# A nanobody against a bacterial 2OG-Fe(II) oxygenase superfamily protein

Target sequence: MNTIELEDGGTLLFDEAFLTKDLADRYFTELRDNCQWEQKLGIFGHMQPRLIASYGDAGISYRYSGMDYAALPWTAKLLEIKNKIEAVQGEYNYCLLNRYRSGSDSMGWHADDEPEMGNVIGSLSLGATRKFRIRHNETRETKTFLANHGSLIIMAGTMQQFWQHEVPKTKQVVGERINLTFRKILGDTK

Starting nanobody, numbered sequentially rather than by an antibody scheme: QVQLVETGGGLVQPGGSLKLSCAASGSIVSFFSMGWYRQAPGKQRELVATMYRSGRTFSEDSVKGRFTISRDNAKNTVYLQMNSLKPEDTAVYYCNAVRGGLFYFEYWGQGTQVTVSS

This is the structural model for those sequences.
């Protein structure tokens, strides 16, 4: 487990072996089979390309552009995972799960910098290994991590203000990936 | 559905100028990182310029000082002002919009051709 101090005040913690293979396998199977996966409409009715599920504290919701994104109550397994990640760093009241069905699913360079969210982001990866890259907005300094099965990334400090991250496409044939992104919603959003 | 539509491409002589527009069908320009990419025949798509949600901008070295990205939130439009155009700038130019946070959104336009030749 290594914490990297980033240019302009961000931090990134990476733990490639946060979960044992056996525990990661059990979480992957439980979440794949039992989360309420859906393909939500995005802004202006555009379908999201990945399956998602969202869970959180009672009463947690997120409203964006007139759309309501309500969280389901925590399951026992998700609380277990949340507690393990909070023991490392952060306090979270919401989790978005993204289910990647193949290597052609990706996320381009972006930041998770919404003002309605806390600056600490806990990201647990299950299933297929994918590259996770970070890049500084101005200097273009780039770092690459392998987000393998049972690995943890925690992004904190000012990272989302000065850095972007991506999960690039791969031509390799890979299985499914489930990413759990834990955040703190800082109150009701509109 | 959200659509991004690029306009303003065309044929221009070396040293000339063009201003590309990317109009969004929804009010997203002030909430997303907006970018311009280009793809020349036989080459990979490359970033040209980005405007982050903060309003700060980045331009690739090959266009720095010549190209300027800007936005008009009221018109829900992002622009690329291209000055001192070179034959090497010939490409299809694409607009892109990306937002993270709770959910990840990524939208691309269909592109507009820019040709710089005598």
């Amino acid at each position: 487990m290594n914490t990297i101090e980033l240019e302009d005040g961000g931090t990134l913690l990476f733990d490639e072996a946060f979960l044992t293979k056996d525990l990661a396998d059990r979480y992957f199977t439980e979440l794949r089979d039992n989360c309420q996966w859906e393909q939500k409409l995005g802004i202006f009715g555009h379908m999201q390309p990945r399956l998602i599920a969202s869970y959180g504290d009672a009463g947690i919701s997120y409203r964006y552009s007139g759309m309501d994104y309500a969280a389901l109550p925590w399951t026992a397994k998700l609380l277990e995972i949340k507690n393990k990640i909070e023991a490392v760093q952060g306090e979270y009241n919401y989790c978005l799960l993204n289910r990647y069905r193949s290597g052609s699913d990706s996320m381009g360079w972006h930041a998770d910098d919404e003002p309605e969210m806390g600056n600490v982001i806990g990201s647990l990866s299950l299933g297929a290994t994918r590259k996770f890259r970070i890049r500084h907005n101005e200097t273009r300094e780039t770092k690459t991590f392998l987000a393998n099965h049972g690995s943890l990334i925690i992004m904190a400090g000012t990272m989302q203000q000065f850095w972007q991250h991506e999960v690039p496409k791969t031509k390799q044939v890979v299985g499914e990936r489930i990413n759990l992104t834990f955040r703190k919603i800082l109150g009701d959003t509109k | 559905q959200v659509q991004l539509v690029e306009t303003g491409g065309g044929l221009v002589q070396p040293g000339g100028s063009l201003k590309l527009s990317c109009a969004a069908s929804g009010s997203i320009v002030s909430f997303f990182s907006m970018g311009w990419y280009r793809q020349a025949p036989g080459k990979q798509r490359e970033l040209v310029a980005t405007m982050y949600r903060s309003g700060r901008t980045f331009s690739e070295d090959s266009v720095k000082g010549r190209f300027t990205i800007s936005r008009d939130n009221a018109k829900n439009t992002v622009y690329l002002q291209m000055n001192s155009l070179k034959p090497e700038d010939t490409a299809v130019y694409y607009c892109n919009a990306v937002r993270g946070g709770l959910f990840y959104f990524e939208y691309w336009g269909q592109g507009t051709q820019v040709t710089v030749s005598s």

All structures here are computed, as is every judgment of whether a mutation helps, harms or preserves binding.

## The loops facing target H110 and N137

V98Q replaces a CDR3 valine that rests against the target's H110. Set against the starting design, which serves as the template, the variant is predicted to bind less well. Glutamine only grazes target W109 and H110, so it probably gives up a snug nonpolar contact without finding a polar partner.

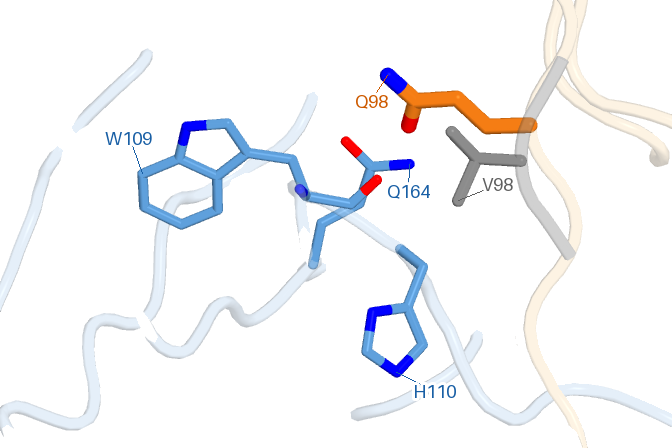
V98Q beside target W109, H110 and Q164, with the old side chain gray, the new one orange and the target's residues blue. The close-ups each come from a single predicted structure, whose polar contacts are dashed; the text goes by what most predictions agree on, which may be fewer bonds.

The next variant combines S33W, F103L and Y107V. In the template, S33 brushes target Q164, F103 lies against target I52, Y69 and L96, and Y107 skims target I43 and H46. The computed verdict is an impaired binder. The pose shifts, W33 finds no lasting partner, L103 loses I52, and V107 meets target F44. No single mutation can be blamed.

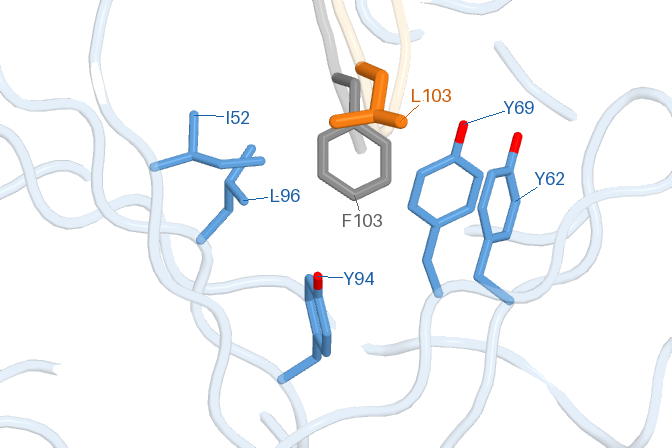
F103L among target I52, Y62, Y69, Y94 and L96.

Y52T shortens a CDR2 residue that lies against target N137 and Q164 and hydrogen-bonds to R140 and the N137 backbone. Compared with the template, the variant is expected to bind more weakly. Threonine scarcely reaches N137, which suggests that this position needs the reach and surface of a ring.

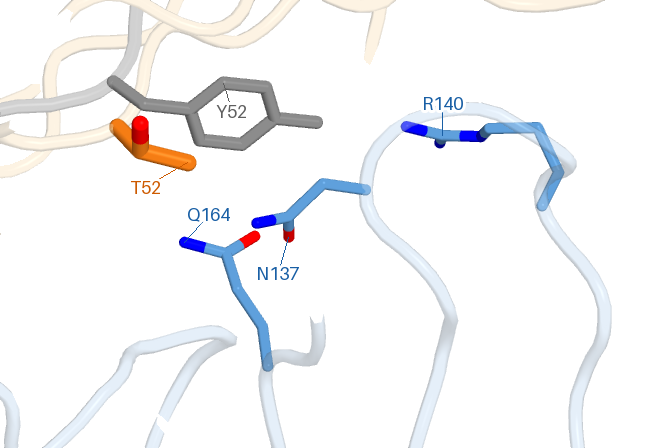
Y52T near target N137, R140 and Q164.

## The middle of CDR3

G100Y puts a ring on a glycine that lightly touches target H110, A111, D112 and E114. Predicted binding worsens sharply. The variant has no reliable modelled pose, so new contacts cannot be read. The loop may lack room here, or may need a backbone shape that glycine adopts easily.

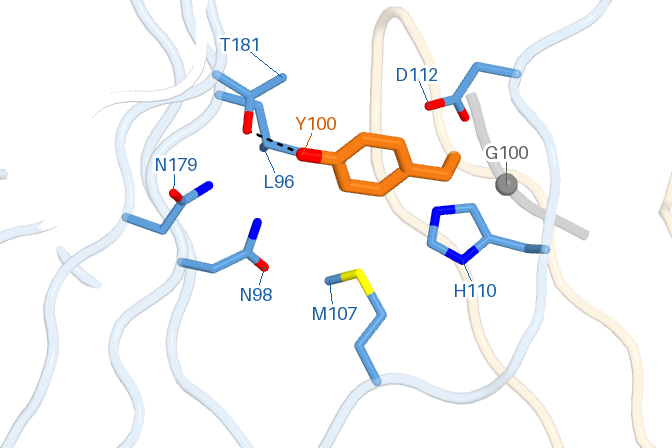
G100Y with target L96, N98, M107, H110, D112, N179 and T181.

G100K changes the same glycine, together with Y104Q and F105I. The template's Y104 contacts target M107 and H110 and hydrogen-bonds to the G108 backbone, while F105 covers target G42, I43 and Q48. With these applied, modelled binding is greatly reduced. Again no trustworthy pose emerges. Losing the glycine is a plausible cause, but two aromatic residues disappear with it.

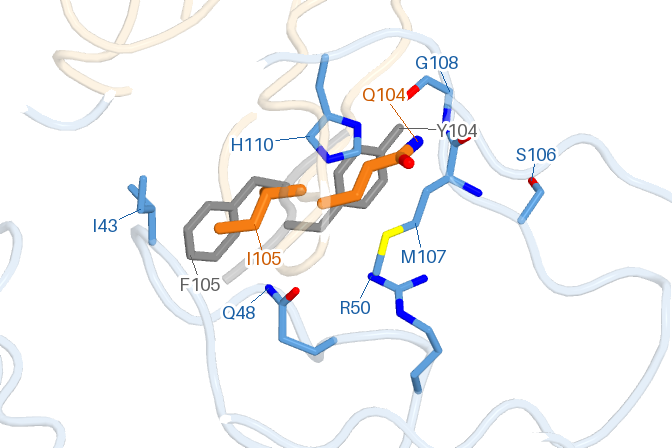
Y104Q and F105I, laid onto the earlier design's pose, with target I43, Q48, R50, S106, M107, G108 and H110.

## CDR1 and its surroundings

F32S removes a CDR1 ring that leans on target I43. Against the template, the variant's predicted binding is superior, and it becomes the new template. Serine sits against target A111, while CDR3 engages target Y64 through the L102 side chain and backbone hydrogen bonds from G100 and F103. The smaller residue may let the neighboring loop settle more closely.

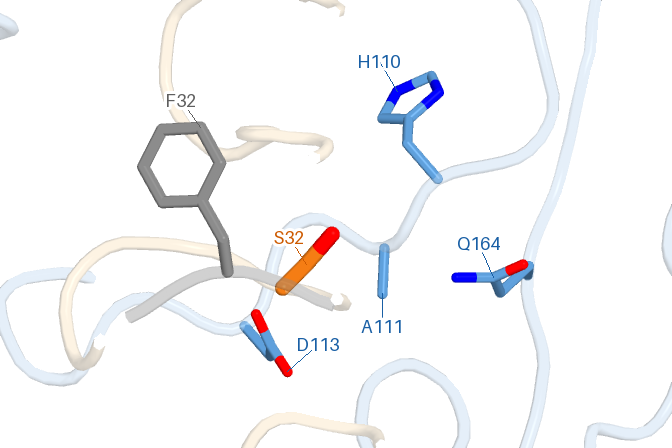
F32S, with the old binder laid onto the new pose, near target H110, A111, D113 and Q164.

F31K, S32F and F103L come together. F31 has no stable target contact, S32 touches target A111, and F103 contacts target I52, Y64, Y69 and L96. The prediction is an impaired binder. K31 remains unengaged, and the restored F32 meets Y64, which L102 and L103 no longer contact. L103 also loses I52. Undoing F32S and shrinking F103 could each contribute.

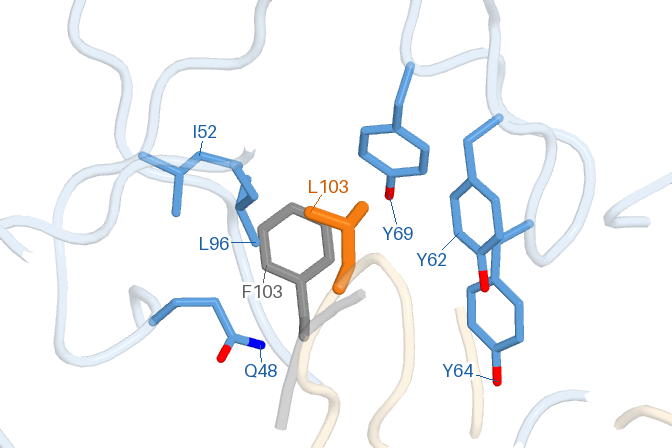
F103L among target Q48, I52, Y62, Y64, Y69 and L96.

S33K lengthens a serine that only just reaches target Q164. The variant is computed to bind much more weakly than the template. Lysine brings its positive charge close to target R135, so repulsion is likely. Since the earlier tryptophan variant also fared worse, bulk may be unwelcome too.

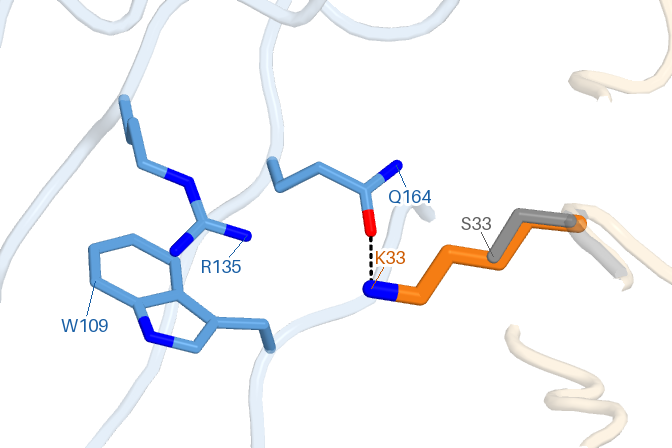
S33K near target W109, R135 and Q164.

## CDR2 and the start of CDR3

Y52L, F58G and R99G change three interface residues. Y52 engages target N137, R140 and Q164, and F58 lies against R140. R99 touches target Y64, hydrogen-bonds to S65 and forms a salt bridge with E114. Predicted binding worsens greatly. L52 keeps contact with N137 and Q164 without the hydrogen bonds, G58 hardly reaches the target, and G99 has no lasting contact. The salt bridge from binder R56 to target E138 also goes. The losses probably add up, though their shares are unknown.

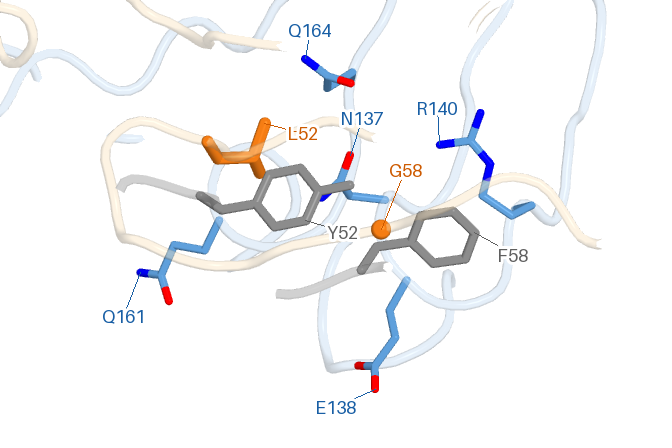
Y52L and F58G with target N137, E138, R140, Q161 and Q164.

V98Q returns on the F32S template, where the valine still rests on target H110. With it applied, binding is presumably reduced in the model. Glutamine now hydrogen-bonds to the target's W109 backbone, but binder L102 and F103 lose interactions with target Y64. The new bond apparently does not make up for that disturbance.

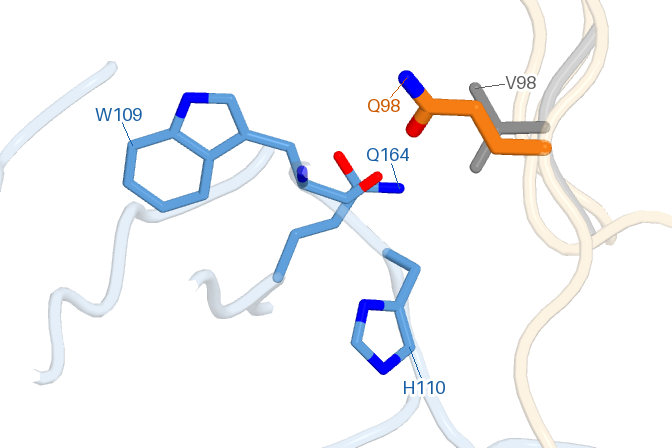
V98Q beside target W109, H110 and Q164.

Y52N puts a small amide in place of the ring that engages target N137, R140 and Q164. Set against the template, its predicted binding is far inferior. Asparagine makes no persistent contact and the pose shifts, with binder S32, R53 and V98 losing contacts with target A111, D113 and H110, respectively. The ring may help hold the whole nanobody in position.

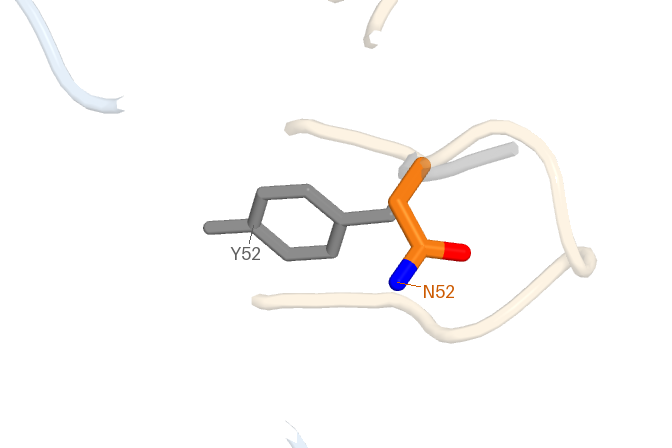
Y52N, with the old binder laid onto the new pose and no target residue close enough to be drawn.

## CDR3 between target H110 and Y62

Y104H shrinks a ring that lies along target M107, G108 and H110. The modelled verdict is an impaired binder. Histidine keeps G108 and H110 and hydrogen-bonds to the W109 backbone, but loses M107, while binder S32 leaves target A111. Reduced packing may outweigh the polar gains in this setting.

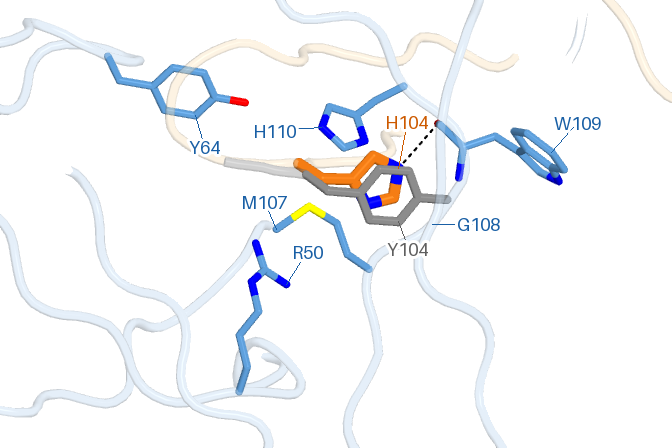
Y104H with target R50, Y64, M107, G108, W109 and H110.

V98Q and Y104H are now combined with F105Y. In the template, V98 touches target H110, Y104 covers target M107, G108 and H110, and F105 contacts target Q48 and Y64. The variant is predicted to bind more tightly and becomes the template. Q98 hydrogen-bonds to target Q164 and the W109 backbone, and H104 bonds to target R50 while staying against H110. Y105 lies against target I43 and Y64, and the backbones of both H104 and Y105 bond to Y64. Binder S32 also gains a hydrogen bond to target D113, although Y52 loses some contacts.

V98Q and Y104H each scored below the same template alone, so the three mutations may support a new loop arrangement together. F105Y is never tested alone and cannot be given the credit.

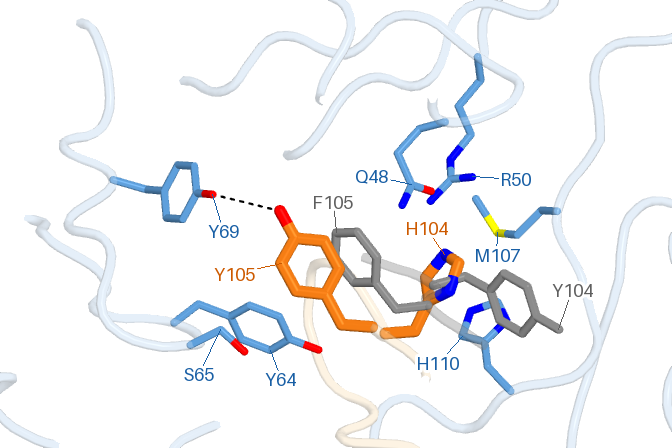
Y104H and F105Y with target Q48, R50, Y64, S65, Y69, M107 and H110.

L102F enlarges a leucine that touches target Y62 and Y94. Predicted binding improves, and this variant becomes the template. Phenylalanine keeps both neighbors, reaches target L96, T181 and R183, and bonds to Y62 through its backbone. The ring probably fills the pocket better, even though binder Q98 loses its bond to target Q164.

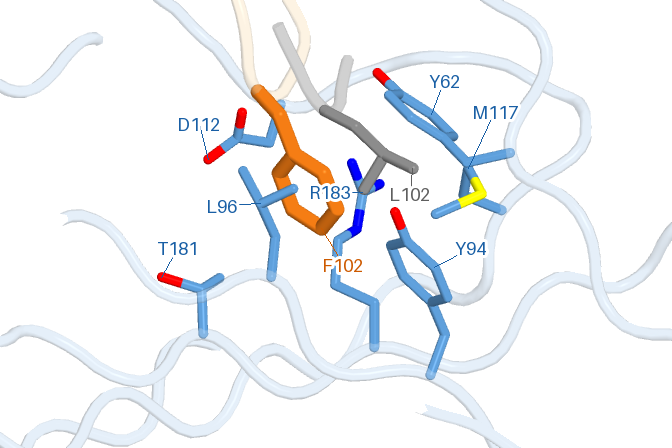
L102F among target Y62, Y94, L96, D112, M117, T181 and R183.

## The edge at target N137 and R140

Y52F removes the hydroxyl from a tyrosine that now rests on target N137 and hydrogen-bonds to R140. Binding is predicted to be roughly maintained, and the template keeps its tyrosine. Phenylalanine retains N137 but loses the R140 bond, and binder F103 loses contact with target L96. Given the threonine and asparagine results, the ring appears to matter more than its hydroxyl.

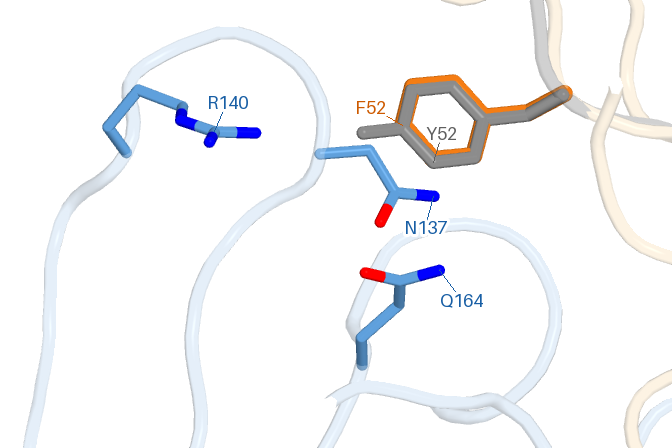
Y52F near target N137, R140 and Q164.

## What the target asks of a binder

The best design carries F32S, V98Q, L102F, Y104H and F105Y. It is predicted to bind far better than the start, with a confidently modelled interface.

Final sequence: QVQLVETGGGLVQPGGSLKLSCAASGSIVSFSSMGWYRQAPGKQRELVATMYRSGRTFSEDSVKGRFTISRDNAKNTVYLQMNSLKPEDTAVYYCNAQRGGFFHYEYWGQGTQVTVSS

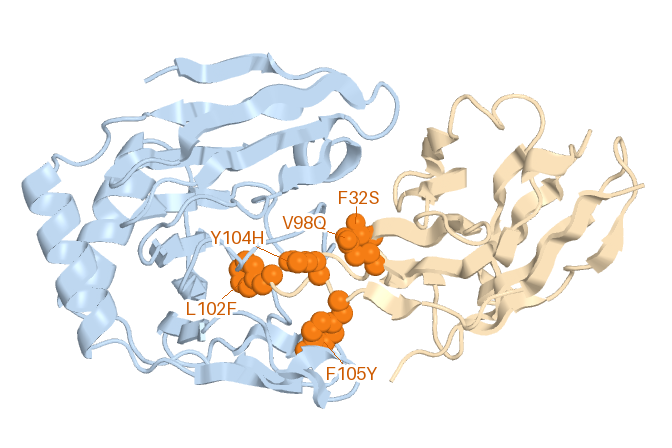
The final complex, with the target pale blue, the binder pale orange and the side chains that differ from the start shown as orange spheres.

The predictions favor an aromatic CDR3 core. Binder F102 fills the pocket formed by target Y62, Y94, L96, T181 and R183, and F103 lies against target I52, Y62, Y64, Y69 and L96. Target Y64 also anchors the loop through hydrogen bonds to its backbone. Binder Q98, H104 and Y105 are favored as a set, with glycine kept at 100 and a small serine at 32, facing target D113.

In CDR2, the predictions favor tyrosine or phenylalanine at 52, against target N137. Binder F58 rests on target R140, while R53 pairs with target D113 and R56 with target D8 and E138, though none of these three is tested alone.

They argue against a side chain at binder position 100, a positive charge at 33, small polar residues at 52, and V98Q or Y104H on its own. Leucine at 103 is also doubtful, although it appears only alongside other mutations.